A nanobody against MsrA, edit by edit

A glutamate on a helix of peptide methionine sulfoxide reductase MsrA, an enzyme that repairs oxidized methionine, is the most distinctive residue of this site. The starting nanobody surrounds it with side chains from CDR1, CDR3 and the framework. The structures and the changes in binding described here all come from calculation, not experiment.

The target sequence: MKATFAAGCFWGVEAAFKKIKGITSTTVGYTGGKTKNPSYEEVCSGDTGHIEAVEINYNPKIVSYERLLEIFWQIHNPTSFDKQGNDVGTQYRAVIFFHDEKQKEIALKSLKEEQKKYDQKIMTLVKEASDFYPAEEYHQDYLDKNKNGYCHINLDSIK

The starting nanobody: QVQLQESGGGLVQAGGSLRLSCTTSGFTFPIDILSWFRQAPGEEREFVGRIVLFDDDTRYADSVKGRFTISRDNAKNTFYLQMNSLKTEDTAVYYCAAVNFQRRRAYWGQGTQVTVSS

Backbone model:
């Protein structure tokens, strides 16, 4: 099954999900914007509307979509609009991209439950998945290739 | 203060060759990726190719693969795009762009016009 999440810099987001049992593959990329086949350089300009995201294939017999959402909420600040950690810009917006109506229902329920933890409004969006453009090869598996690379997530704190 | 300046554009006959330069200045941090893009009138900007400075790994768009080559001269702070076997569809403004991973930013040049006549 397929799931797509945006929660800041996709290097850290990919690393967070790759270590979860039942994840069969991850691809970092760009989605949610208005241009086709964007490059990293173009996404950084802020003009494309694209957001850094991770597309995940998972085995639903091993890990549930609800469990993926539990991880998702742990890896970003949901009350932040255009910033995650040190990364500022619309490309770092937090979004749940649903692929079907069941994912939408589960995501919206999860958001309502998560909101109870915060006095401030959760800014994380729930949107229908659109075309996903895989990022450049040098972005894929970045933290496996660069152990000391930038990561906005405390990977050891994920429960 | 960071600047990228393209040069070497011009008018060339189909089947001909042209070499573009991208001269970099004012960088107080390393360039991790240097890329070339092009934009034809009325079209979206498209990727042409890039070089990874760590290992000089290069990658090209299918439309230019085998005809275009990226290289660099570190002593001159200059990157090159060698364009061979030019076609009229290669007519565009060509841009270089640099990426620094630590800053997670891209820096763009102003572009140079290449016109390929039949």

Numbering runs sequentially along each chain, not by an antibody scheme, and makes that glutamate Glu41. Nearby, the target presents the aromatic side chains of Trp11, Tyr40, Tyr138 and Tyr142, along with the acidic Asp87. Every edit is in the nanobody, and each trial is compared with the reference, the best design up to that point.

Trial 1 combines Ile33Leu in CDR1 with Arg104Glu in CDR3. Ile33 rests against the target's Tyr138, while Arg104 forms a salt bridge with its Asp87 and touches its Tyr150. Predicted affinity falls sharply, and the variant cannot be placed on the target with confidence. Setting a carboxylate opposite Asp87 is the obvious suspect, although the two edits are not separated here.

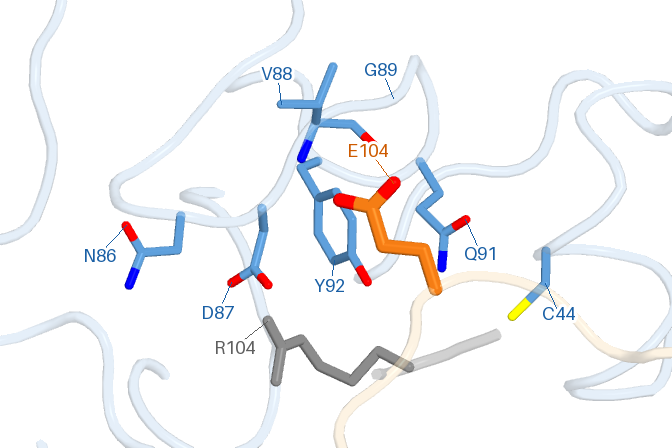
Arg104Glu overlaid on the reference pose near target Cys44, Asn86, Asp87 and Tyr92, with the old side chain in gray, the new one in orange and target residues in blue. In every panel, a dashed line is a polar contact in that particular model; some don't hold up in repeat predictions, and the text doesn't count them.

Trial 2 makes Arg59His in CDR2 and Ala97Arg in CDR3. The old residues only graze the target, Arg59 at Glu137 and Ala97 at Glu41. The pair is strongly disfavored by the calculation, and no reliable pose emerges. An arginine near Glu41 looks attractive on charge alone, but there may be no room for it where a methyl group sat. The histidine could also contribute.

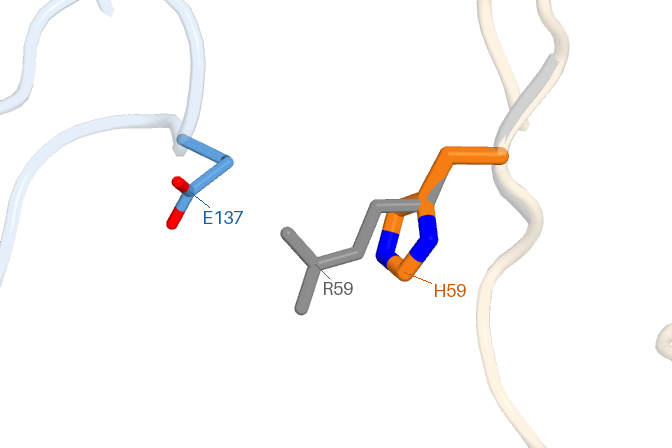
Arg59His overlaid on the reference pose, beside target Glu137.

In trial 3, Arg59Trp accompanies Phe101Arg. Arg59 has only its glancing contact with Glu137, whereas Phe101, in CDR3, lies against the target's Trp11, Tyr138 and Tyr142. This variant is predicted to bind far worse. Its position on the target is uncertain. Pushing a charge into that aromatic cluster is plausibly costly, though the bulky tryptophan may share the blame.

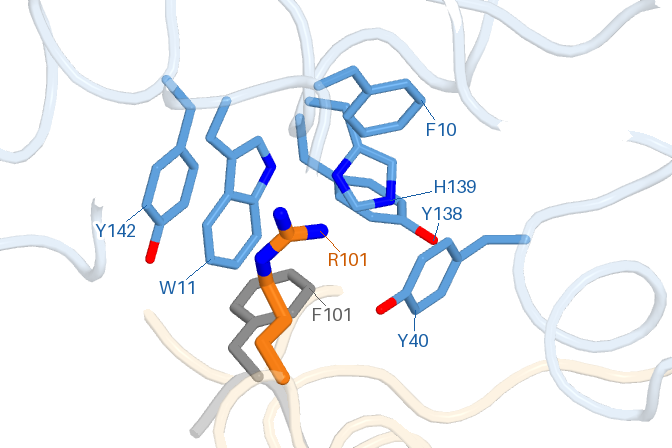
Phe101Arg overlaid on the reference pose, among target Trp11, Tyr138, His139 and Tyr142.

Trial 4 pairs Ile33Ala, which shortens a side chain touching the target's Tyr138, with Asn100Asp, at a CDR3 position that has no lasting target contact. Predicted affinity is essentially unchanged, and neither edit is kept. Ala33 still meets Tyr138, and Asp100 stays unengaged. Elsewhere, the nanobody's Val52 reaches Tyr138, and its Arg50 gains salt bridges to the target's Glu41 and Glu136. These adjustments may offset whatever the smaller side chain gives up.

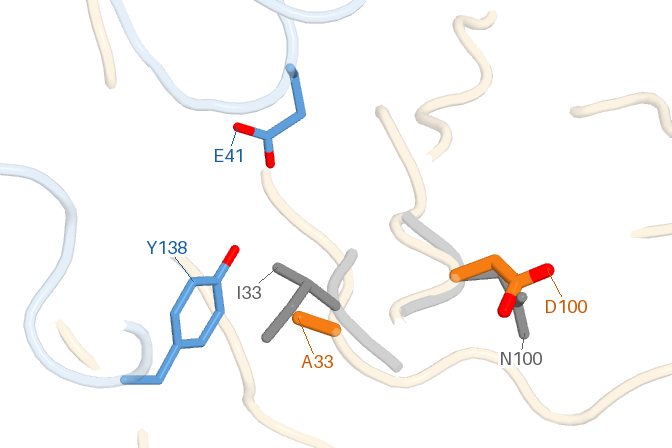
Ile33Ala and Asn100Asp, with target Glu41 and Tyr138.

Trial 5 introduces Val99Asn and Ala106Asn, both in CDR3. Val99 sits against the target's Tyr40 and Glu41, and Ala106 also touches Glu41. Together the edits are predicted to diminish binding greatly, and they leave no trustworthy complex to inspect. An amide gives up water when it is buried, and these two may find no hydrogen bonds to repay that cost.

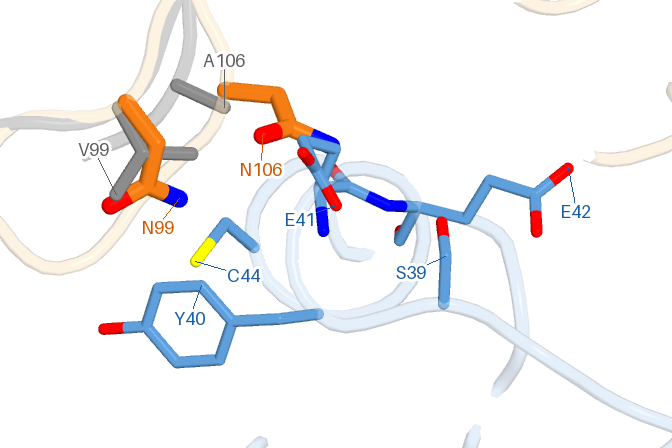
Val99Asn and Ala106Asn overlaid on the reference pose, near target Tyr40, Glu41, Glu42 and Cys44.

Trial 6 is Arg104Ser alone, replacing the side chain that pairs with the target's Asp87 and leans on its Tyr150. Predicted affinity decreases steeply, with no dependable pose. Serine brings neither an opposing charge nor extra bulk, so simply losing the arginine's reach and positive charge seems enough to undo the modelled interface. The starting design is still the reference.

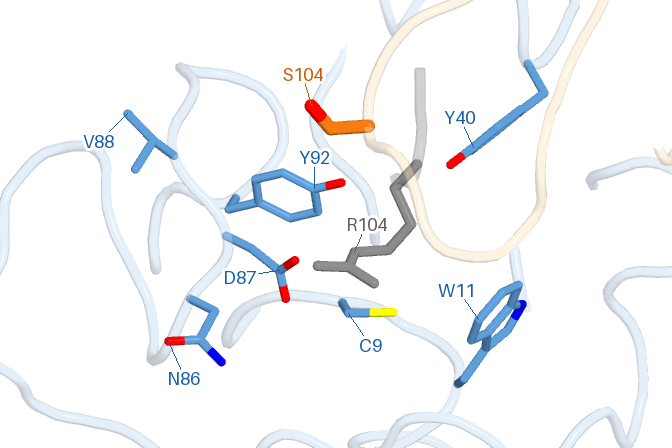
Arg104Ser overlaid on the reference pose, near target Trp11, Asn86, Asp87 and Tyr92.

Trial 7 makes Val52Glu in CDR2, where the valine has no consistent contact with the target. Predicted affinity rises sharply, and this variant becomes the reference. Glu52 now lies against the target's Tyr138. In addition, the nanobody's Arg50 comes into contact with Glu136, and its framework Trp108 donates a hydrogen bond to the backbone of Glu41. The longer side chain probably spans a gap to the tyrosine and may help the whole face settle. Glu52 forms no salt bridge with the target, so the role of its charge is unclear.

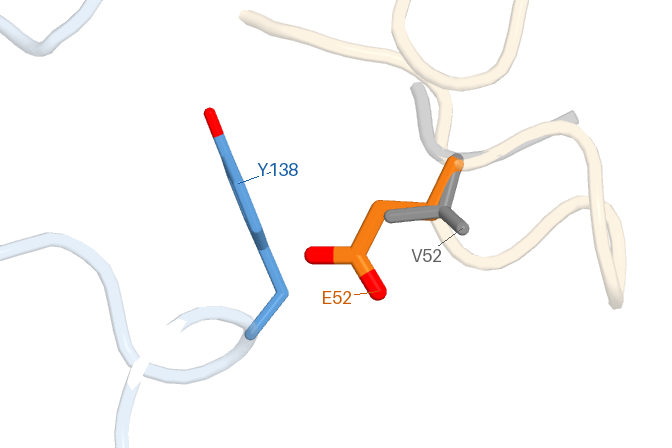
Val52Glu, beside target Tyr138.

Trial 8 adds Ile33Val and Phe54Gly to that design. Ile33 touches the target's Tyr138, while Phe54, in CDR2, has no stable partner on the target. The variant is predicted to bind better, and both edits are carried forward. Val33 keeps the tyrosine contact and Gly54 makes none, so the contacts do not explain the gain, and neither edit can be credited alone.

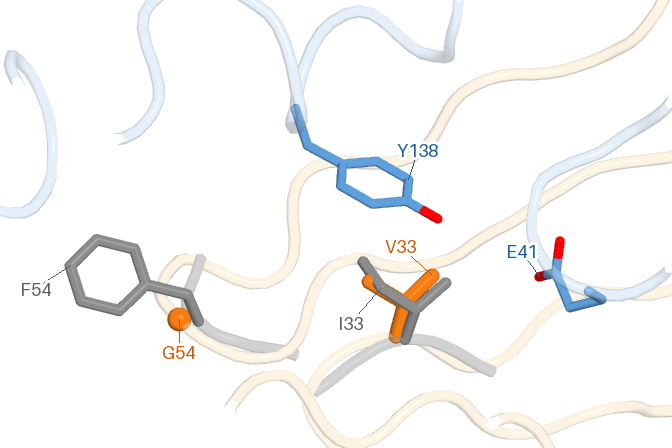
Ile33Val and Phe54Gly, with target Glu41 and Tyr138.

Trial 9 is Phe101Leu, exchanging the ring that meets the target's Trp11, Tyr138 and Tyr142 for a branched aliphatic group. The edit is predicted to boost binding and joins the reference. Leu101 holds on to Trp11 and Tyr138 but no longer reaches Tyr142. Presumably the smaller hydrophobic side chain fits more comfortably among the rings, and that fit matters more than touching all of them.

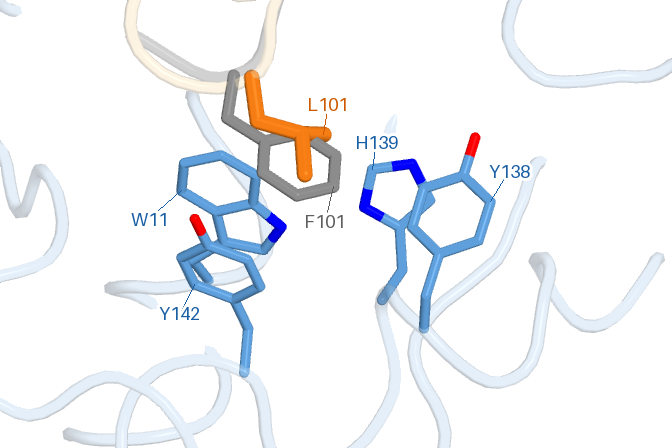
Phe101Leu, among target Trp11, Tyr138, His139 and Tyr142.

Trial 10 puts two aromatic rings into CDR3 with Val99Phe and Arg104Phe. Val99 contacts the target's Tyr40 and Glu41, and Arg104 now touches Trp11 as well as Tyr150 and its salt-bridge partner Asp87. The calculation heavily disfavors the pair and finds no convincing placement. Given the result with serine, losing the arginine could account for this, so the effect of Phe99 remains unknown.

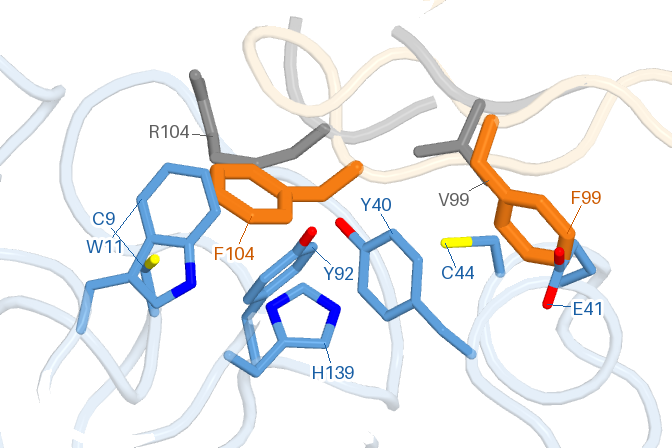
Val99Phe and Arg104Phe overlaid on the reference pose, near target Trp11, Tyr40, Glu41 and Tyr92.

Trial 11, Leu101Gln, places a polar side chain of similar size where leucine meets the target's Trp11 and Tyr138. There is a large fall in predicted affinity. Gln101 still touches Trp11, and it reaches Tyr142 and hydrogen bonds to it, but the Tyr138 contact is gone, as is the bond from the nanobody's Trp108 to the Glu41 backbone. The new hydrogen bond apparently cannot repay these losses, which suggests that this position needs a nonpolar surface.

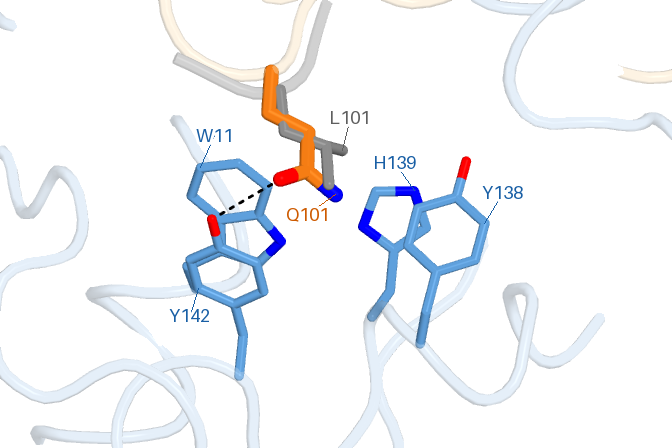
Leu101Gln, among target Trp11, Tyr138, His139 and Tyr142.

Trial 12 turns to CDR1 with Ser35Asn. The serine forms a hydrogen bond with the target's Glu41. This variant is predicted to bind much worse, and its pose is unresolved. Asparagine can also donate hydrogen bonds, so the likely trouble is its greater size and different geometry in the close quarters around the glutamate.

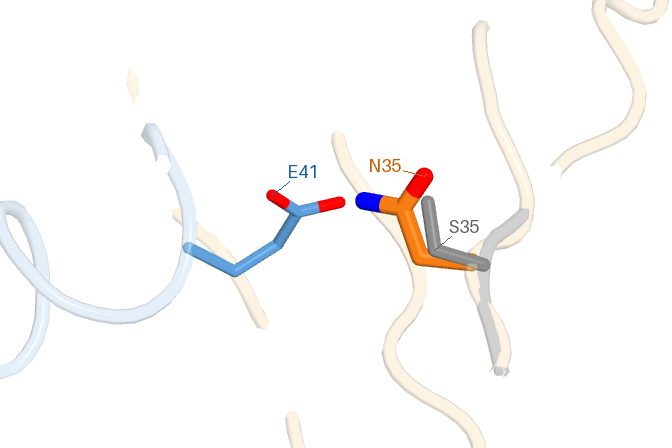
Ser35Asn overlaid on the reference pose, beside target Glu41.

Trial 13 makes Ser35Leu, replacing the same partner of Glu41 with a hydrocarbon. Predicted affinity decreases by a wide margin, again without a credible pose. Leucine is larger than serine and offers a carboxylate nothing to bond with. Taken together, the two substitutions suggest that position 35 needs to be both small and polar.

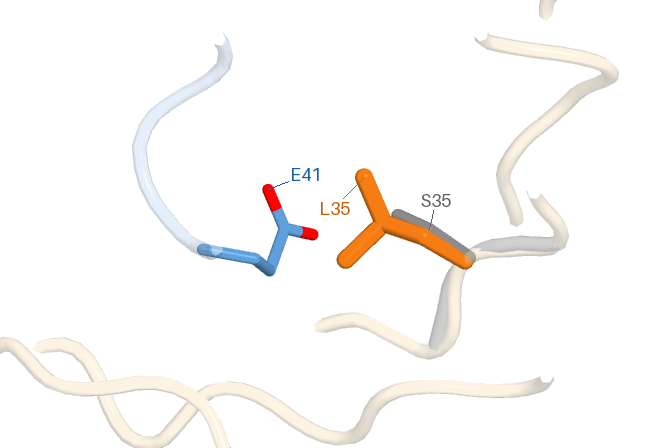
Ser35Leu overlaid on the reference pose, beside target Glu41.

Trial 14 is Glu52Trp, offering an indole where the glutamate lies against the target's Tyr138. The edit is predicted to diminish binding, so Glu52 stays. Trp52 also contacts Tyr138, while the nanobody's Arg50 leaves Glu136 and forms a salt bridge with Glu41. Reaching the tyrosine is evidently not the whole story. A slender, acidic side chain may be better at holding the nearby arginine in a useful position.

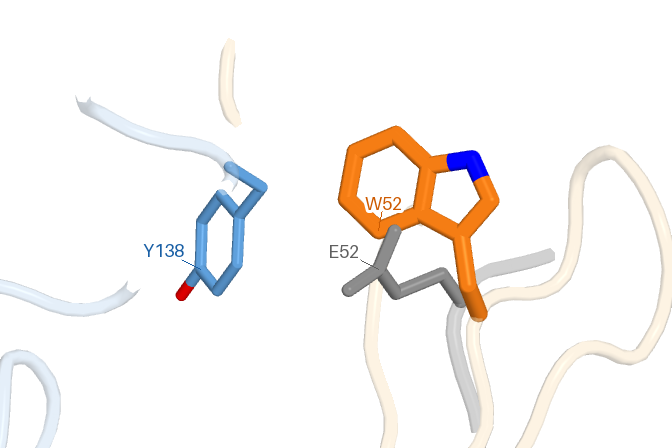
Glu52Trp, beside target Tyr138.

Trial 15 changes that CDR2 arginine with Arg50His. In the reference, Arg50 lies along the target's Glu136 and Tyr138. The variant is strongly disfavored by the calculation, and no well-defined complex results. Histidine is shorter and mostly uncharged, so it probably cannot match the arginine's reach or its affinity for acidic surroundings in the model.

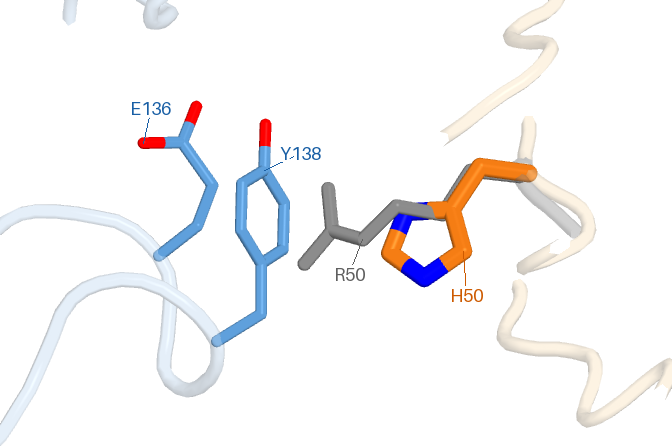
Arg50His overlaid on the reference pose, with target Glu136 and Tyr138.

The best design overall is the one from trial 9, which carries Ile33Val, Val52Glu, Phe54Gly and Phe101Leu. It is predicted to bind far better than the start, and its interface is modelled with confidence.

Its sequence: QVQLQESGGGLVQAGGSLRLSCTTSGFTFPIDVLSWFRQAPGEEREFVGRIELGDDDTRYADSVKGRFTISRDNAKNTFYLQMNSLKTEDTAVYYCAAVNLQRRRAYWGQGTQVTVSS

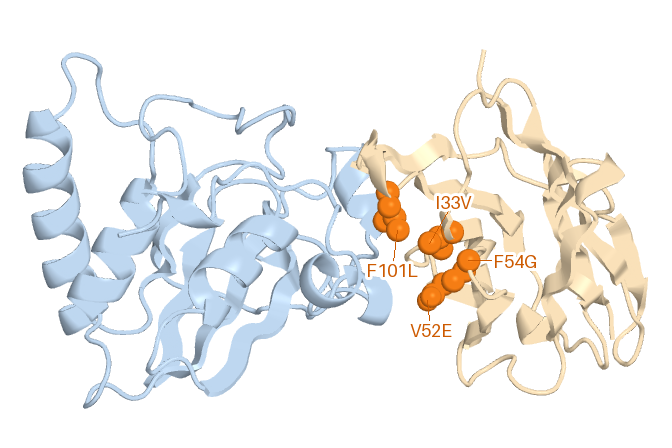
The whole final complex, with MsrA in pale blue, the nanobody in pale orange and the side chains that differ from the start as orange spheres.

What the predictions favor against this target is, first, a close fit around Glu41. The nanobody's Ser35 hydrogen bonds to it, Trp108 bonds to its backbone, and Phe37, Ala97, Val99 and Ala106 enclose it. Position 35 should stay small and polar. Compact nonpolar residues are the safer choice at 97, 99 and 106, although these were only changed in paired edits.

At the target's Trp11 and Tyr138, the predictions favor a medium-sized hydrophobic residue at nanobody position 101, with leucine ahead of phenylalanine. Around Tyr138 they prefer glutamate to valine or tryptophan at 52, and they accept a small aliphatic residue at 33. They also favor arginine at 104, paired with the target's Asp87, and at 50, alongside its Glu136 and Tyr138. The changes to avoid are shortening or neutralizing either arginine, crowding Glu41, and trading nonpolar packing at 101 for a polar group, even one that makes a new hydrogen bond.